The target is FlgN, a bacterial flagellar protein. The binding site lies on its helices, and the binder is a nanobody (VHH).

Target sequence: MSDALVDKLLESFDELDRCIAVTKEVLGNKKGVPEDVVSRVNQYSDIVSKQRSLAEELRSHITGQNWSEVARHVKLINGLSTMIRDDAQAILSGAYNTVSSEKAEELLS

Starting nanobody: QVQLVETGGGLVQPGGSLRLSCTASGFTFSSYFMTWYRQAPGKQRELVAVINSSGDNTNYTDSVRGRFTISRDNTKNMVYLQMNSLKPEDTAVYYCNVLSGDSWGQGTQVTVSS

Modelled complex:
């Protein structure tokens, strides 16, 4: 039962990895993308790796019934996911002057 | 050769304000999410605030939300933490870093006491 929380978080990281992959693919199909934008998107995978580490730490906290630490870790993990999705959406929808908002939103949904 | 230098700490009365600064070097600062952490005596280091690469999105731990503001200046490779309505519970050494960073600065001491 306690592993269900961690499994749910790991599923959300898989979804986030797919969002990152879509963002990279859209940028790869566009010409003139600045290198700093590419670098920003490439770092999201490092953030997701940190999120996975935090989720693995939750197993100890759940076993030890440290529920305040569990809640704190979950909030941190979910906040990071939201920031990545918002950043990717902003990059796709307006940063390059030619990306359609509707197409970007469809790819990120 | 990541280097992080935190400044701006000090002793302040409850209800007071401080502004912390962090100078970063050794990496492409403008490409990274930056964070402030704090570590109170006898406690583990905890995340306080996160700011995205461009500086237009932020998140905070619940205990500081509405009182602290993280910001950045990518032209100067600097991150800031504006701390208002300080409480004794905010007493800690404050550090900046990237989320996955293994290199730490010395931090800056914030002490809130009457």
């Amino acid at each position: 039962m306690s592993d269900a929380l961690v499994d749910k978080l790991l599923e959300s990281f898989d979804e986030l990895d797919r969002c990152i992959a879509v963002t990279k693919e859209v940028l790869g199909n566009k010409k003139g993308v600045p290198e700093d934008v590419v670098s920003r998107v490439n770092q999201y995978s490092d953030i997701v790796s940190k999120q996975r580490s935090l989720a693995e730490e939750l197993r100890s906290h759940i076993t030890g019934q440290n529920w305040s630490e569990v809640a704190r870790h979950v909030k941190l993990i979910n906040g990071l996911s939201t920031m990545i999705r918002d950043d990717a959406q902003a990059i796709l929808s307006g940063a390059y002057n030619t990306v359609s908002s509707e197409k970007a939103e469809e790819l990120l949904s | 050769q990541v280097q992080l230098v935190e400044t701006g700490g000090g002793l302040v009365q409850p209800g007071g304000s401080l502004r912390l600064s962090c100078t970063a070097s050794g990496f492409t600062f403008s490409s990274y999410f930056m964070t402030w952490y704090r570590q109170a005596p006898g406690k583990q280091r905890e995340l306080v605030a996160v700011i995205n690469s461009s500086g237009d999105n932020t998140n905070y731990t619940d205990s500081v939300r509405g009182r602290f503001t993280i910001s950045r200046d990518n032209t100067k490779n600097m991150v800031y933490l504006q701390m208002n309505s300080l409480k004794p519970e905010d007493t800690a050494v404050y550090y900046c870093n990237v989320l996955s960073g293994d290199s730490w600065g010395q931090g800056t001491q914030v002490t809130v006491s009457s």

One stretch of the site runs from Asp36 to Lys50 of FlgN and another from Arg72 to Asp87. Together they present hydrophobic side chains (Tyr44, Ile47, Leu76, Leu80, Met83) alongside polar and charged ones. Numbering is sequential along each chain and follows no antibody scheme. All structures and effects here come from a model's assessment of the interface, not from measurement. Each design makes one edit to the baseline, the best nanobody so far, and is compared with it.

The first edit, F33E, replaces a CDR1 phenylalanine that rests against Tyr44, Ile47 and Met83 of the target. The design is predicted to bind far worse. The model cannot place it reliably, probably because a carboxylate is a poor substitute for a ring on this hydrophobic patch.

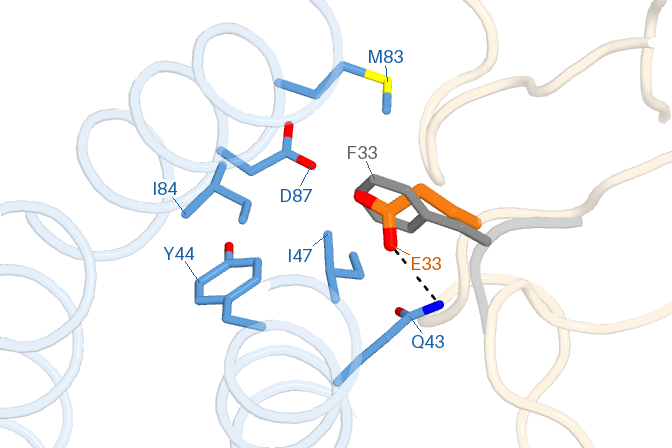
F33E, with the old side chain in gray, the new one in orange, and target residues including Tyr44, Ile47 and Met83 in blue. Dashes in these pictures mark polar contacts in a single prediction; the description keeps to bonds found in a majority of the models.

S54G removes the side chain of a CDR2 serine that has no consistent contact with FlgN. Predicted binding is about the same. Glycine makes no lasting contact either, which suggests the serine hydroxyl contributes little. The baseline keeps Ser54.

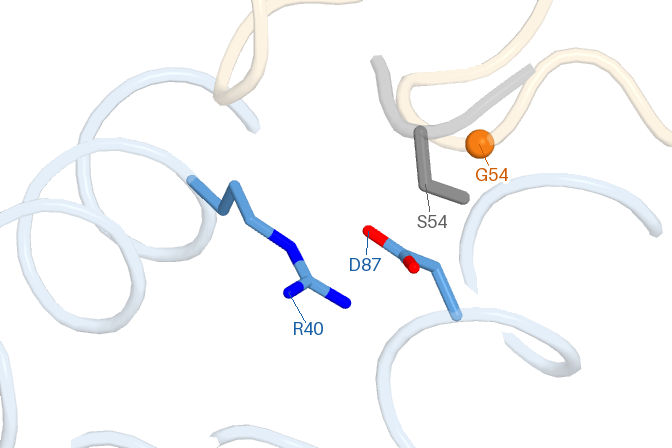
S54G, shown with the target's Arg40 and Asp87.

Also in CDR2, N57D changes an asparagine that hydrogen bonds to the target's Asp86. This design is predicted to bind worse, and its position on FlgN is uncertain. Aspartate keeps the shape but cannot donate a hydrogen bond, and its charge likely repels Asp86.

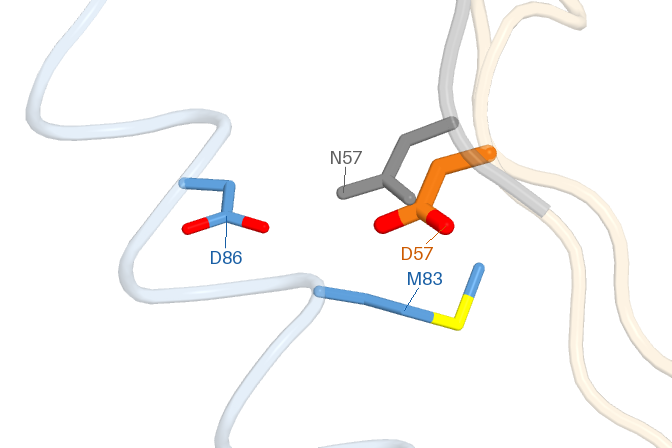
N57D beside Met83 and Asp86 of the target.

N57R puts arginine in place of the same Asp86 partner. The prediction is essentially unchanged. Arg57 forms a salt bridge with Asp86 and lies against both it and the target's Met83. A hydrogen bond donor seems to suffice here, with no evident gain from positive charge. Asn57 stays.

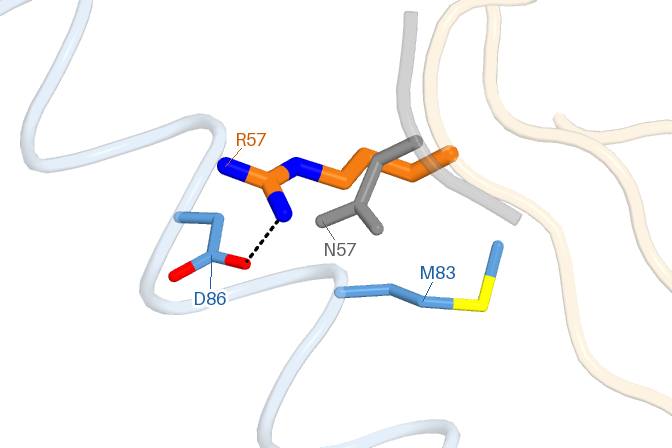
N57R with the target's Met83 and Asp86.

Y32E replaces the CDR1 tyrosine that leans on Gln43 of FlgN. The result is predicted to bind far worse, with no dependable binding arrangement. Losing the ring's broad surface against Gln43 is a plausible cause.

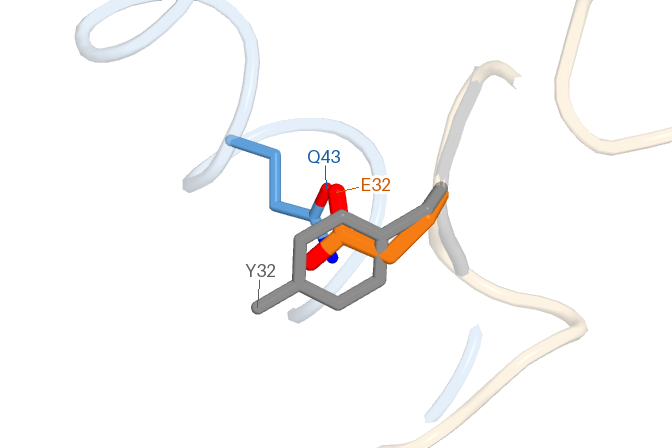
Y32E superimposed on the baseline's pose, next to the target's Gln43.

I51T swaps a CDR2 isoleucine that only grazes the target's Met83. Modelled binding holds roughly level. Threonine brushes Met83 just as lightly, so the side chain appears to matter little to the interface. The edit is not carried forward.

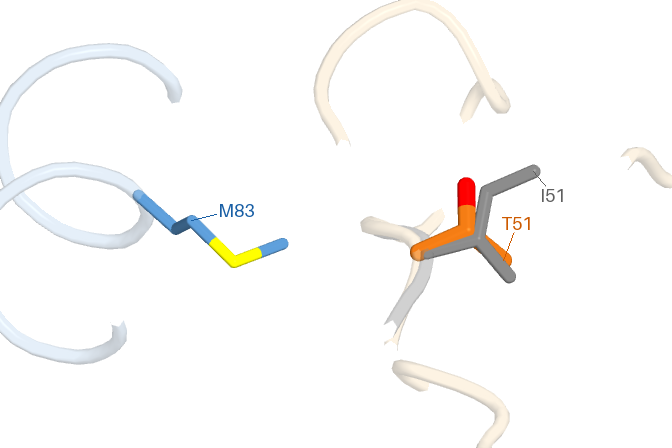
I51T and the target's Met83.

S54V puts valine at the CDR2 position where serine makes no regular contact. The design is predicted to bind better and becomes the baseline. Val54 makes only a glancing contact with the target's Arg40, too little to explain the gain. The branched side chain may steady the loop in a way that serine and glycine do not.

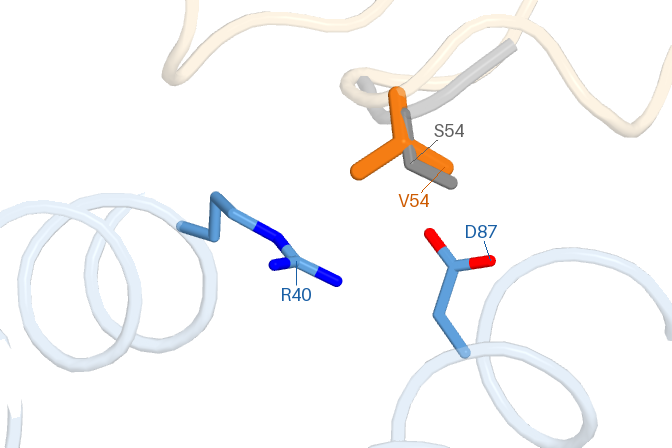
S54V, shown with Arg40 and Asp87 of the target.

F33L replaces the ring that, in this baseline, touches the target's Tyr44, Ile47, Met83 and Asp87. It is predicted to bind worse. Leu33 keeps Ile47 and meets Gln43 but loses the other three. The binder's Ser31, Tyr32 and Ser53 also lose contacts, while its Glu46 gains a salt bridge to the target's Arg72 and its Asn57 engages Met83. Hydrophobicity alone seems insufficient: the ring probably spans both stretches of the site and sets how the nanobody sits.

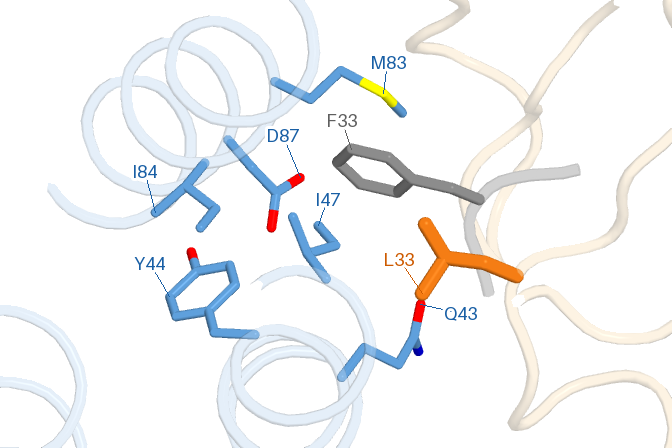
F33L among the target's Gln43, Tyr44, Ile47, Met83 and Asp87.

In CDR3, S100E replaces a serine that hydrogen bonds to the backbone of the target's Asp46. The design is predicted to bind worse. Glu100 brings its negative charge close to Asp46, and the likely repulsion, together with the lost bond, appears to outweigh a new salt bridge from the binder's Glu46 to the target's Arg72.

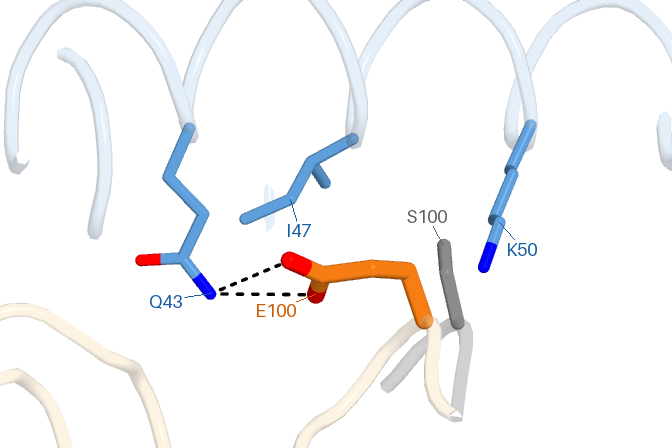
S100E with the earlier binder overlaid on the new pose, near the target's Gln43, Ile47 and Lys50.

S31K lengthens a CDR1 residue that sits against Ser39 and Arg40 of FlgN. This design is predicted to bind far worse, and the model settles on no clear placement. Lysine may be too long for the space, and its positive charge would lie near Arg40.

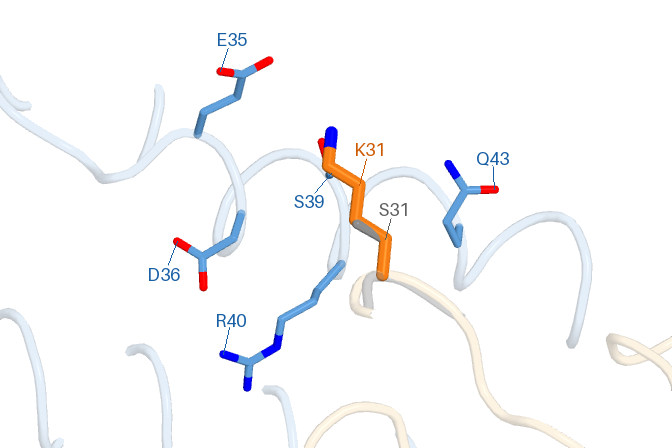
S31K superimposed on the baseline's pose, with the target's Asp36, Ser39, Arg40 and Gln43.

N52D changes a CDR2 asparagine that touches the target's Asp87 and hydrogen bonds to it. The outcome is a design predicted to bind far worse, whose docking is unreliable. As at position 57, the likely problem is that a donor becomes a negative charge facing an aspartate.

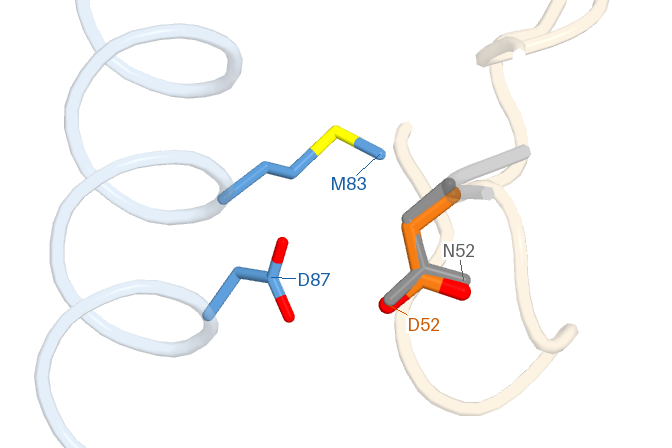
N52D beside the target's Met83 and Asp87.

N52S trades the same Asp87 partner for a smaller neutral residue. It is predicted to bind worse. Ser52 loses Asp87 and only skims Met83, although the binder's Asn57 and Asn59 gain contacts with the target's Met83 and Gly79, respectively. Serine avoids repulsion but seems too short to supply asparagine's hydrogen bond.

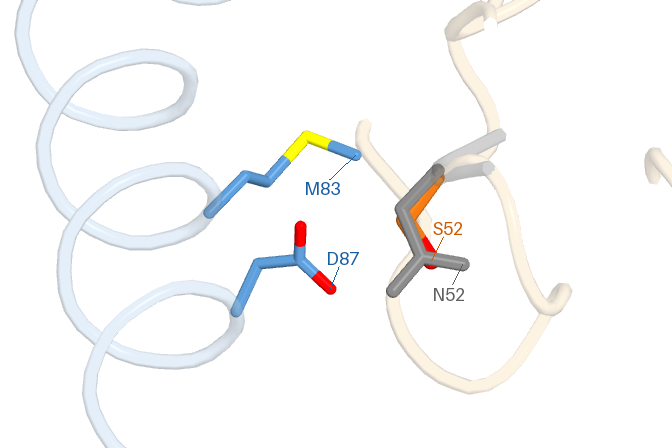
N52S with Met83 and Asp87 of the target.

Y32L replaces the tyrosine that now both rests on the target's Gln43 and hydrogen bonds to it. The design is predicted to bind far worse and has no well-defined position on FlgN. Since neither leucine nor glutamate stands in for it, tyrosine's flat ring, and perhaps its hydroxyl, seems to be what counts.

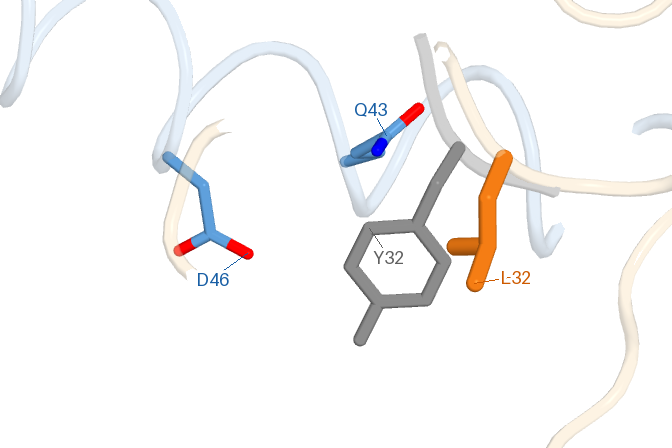
Y32L, shown with the target's Gln43 and Asp46.

S53I enlarges a CDR2 serine that lies against the target's Arg40. This nanobody is predicted to bind far worse, and the model is unsure where it sits. Isoleucine may crowd Arg40, since position 53 already touches the target with a small side chain.

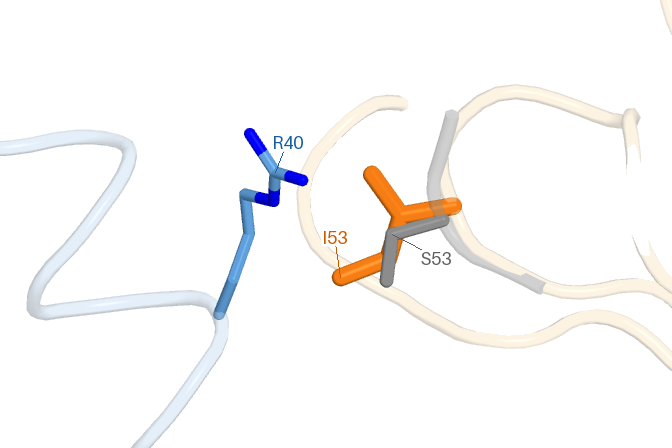
S53I next to the target's Arg40.

S31V places valine where serine contacts Ser39 and Arg40 of FlgN. The design is predicted to bind better and becomes the baseline, with S54V retained. Val31 keeps both contacts, reaches the target's Asp36 and makes a backbone hydrogen bond to Gln43. A compact, uncharged branch probably fills this space more fully than serine, without lysine's length or charge.

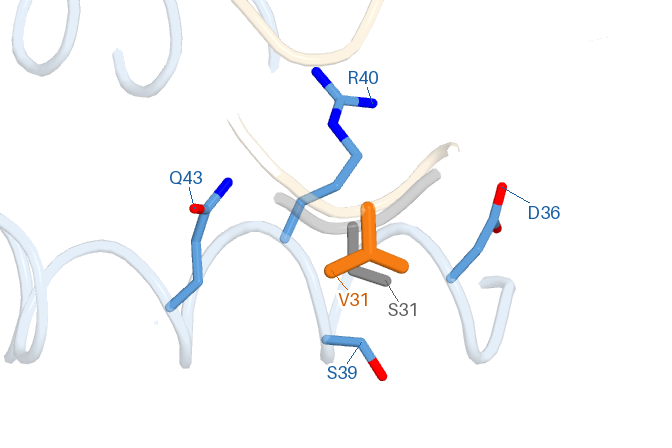
S31V among the target's Asp36, Ser39, Arg40 and Gln43.

S100T adds a methyl group to the CDR3 serine, which in this baseline only brushes the target's Asp46 and Lys50. It is predicted to bind better, and the edit joins S31V and S54V in the baseline. Thr100 fits against Asp46 and Ile47, and the binder's neighboring Leu99 gains contact with Lys50. The methyl likely tightens the fit while avoiding the charge that glutamate brings.

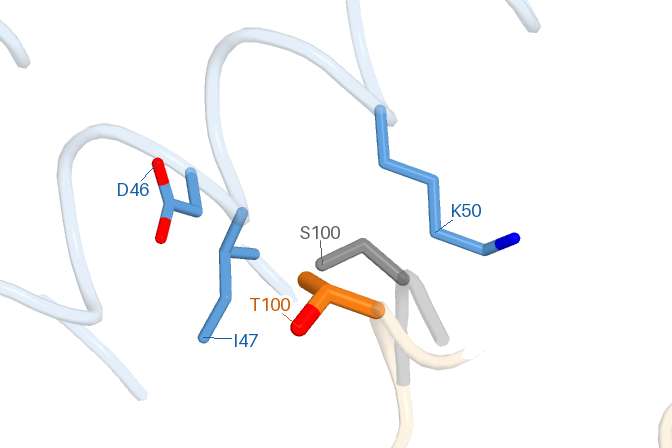
S100T with the target's Asp46, Ile47 and Lys50.

L99K replaces the CDR3 leucine nestled against Ile47, Lys50 and Leu80 of FlgN. The design is predicted to bind far worse, with no trustworthy model of the complex. Lysine would put a charge on a hydrophobic surface and near the like-charged Lys50, and both probably count against it.

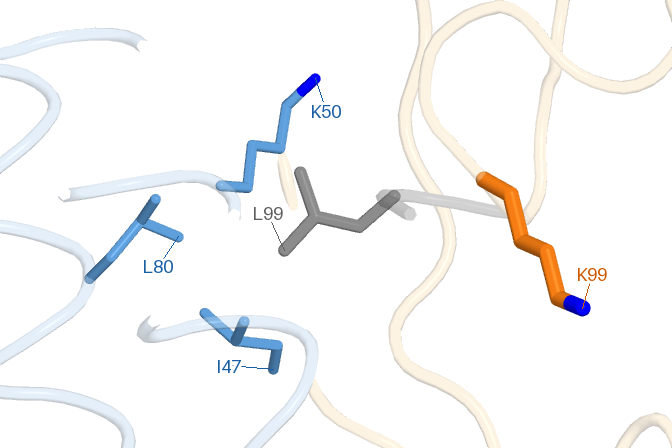
L99K superimposed on the baseline's pose, with the target's Ile47, Lys50 and Leu80.

V31S restores serine in place of the valine that touches the target's Ser39 and Arg40 and bonds through its backbone to Gln43. The result is predicted to bind far worse. Ser31 makes just a hydrogen bond to Ser39. The binder's Phe33 loses its backbone bond to Gln43 and its contact with Asp87, and Leu99 loses Lys50. Valine thus seems to help seat the wider interface. The drop exceeds the earlier gain from S31V, so its value may depend on having Thr100.

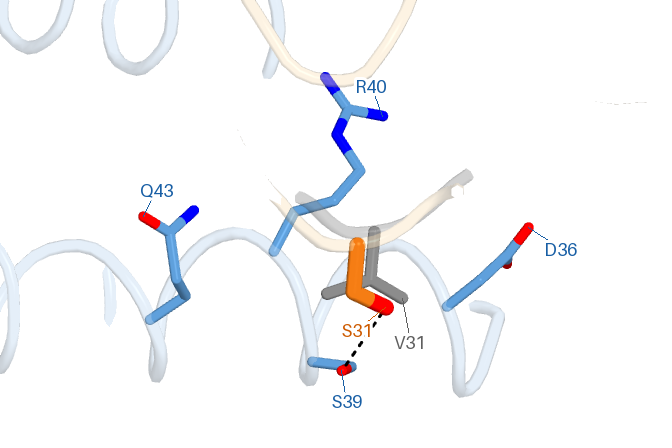
V31S, shown with Asp36, Ser39, Arg40 and Gln43 of the target.

The best design overall carries S31V, S54V and S100T. It is predicted to bind far better than the starting nanobody, and its interface is modelled with confidence.

Final sequence: QVQLVETGGGLVQPGGSLRLSCTASGFTFSVYFMTWYRQAPGKQRELVAVINSVGDNTNYTDSVRGRFTISRDNTKNMVYLQMNSLKPEDTAVYYCNVLTGDSWGQGTQVTVSS

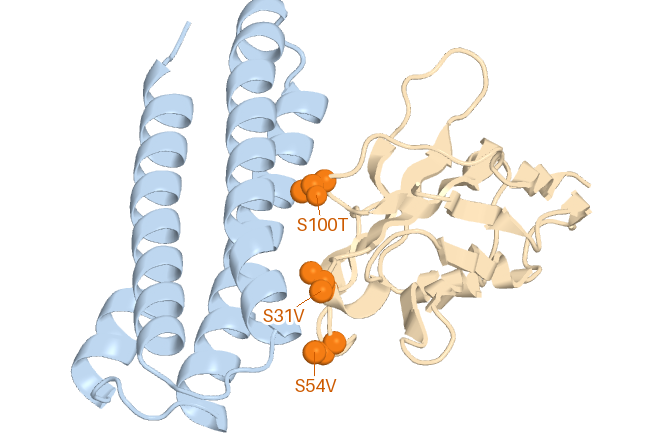
The final complex, with FlgN in pale blue, the nanobody in pale orange, and side chains that differ from the start as orange spheres.

Against FlgN, the predictions favor a hydrophobic center: an aromatic ring at binder position 33 across the target's Tyr44, Ile47 and Met83, and leucine at 99 against Ile47, Lys50 and Leu80. Next to these, they favor tyrosine at 32 on Gln43. The target's Asp87 and Asp86 are best met by hydrogen bond donors, asparagine at 52 and either asparagine or arginine at 57. The binder's Leu47 on Leu76, Val50 on Met83 and Asp62 paired with Lys75 also contribute contacts, though no edit tests them. Its Asp56, close to the like-charged Asp87, is untested too.

Around this center, the predictions favor small branched side chains: valine at 31, threonine at 100 and, for less clear reasons, valine at 54. They disfavor acidic residues at 52, 57 and 100, which face target aspartates, and lysine at 31 or 99, near the target's Arg40 and Lys50. They also argue against giving up the rings at 32 and 33, shortening Asn52, or replacing the small serine at 53 with a bulky residue such as isoleucine.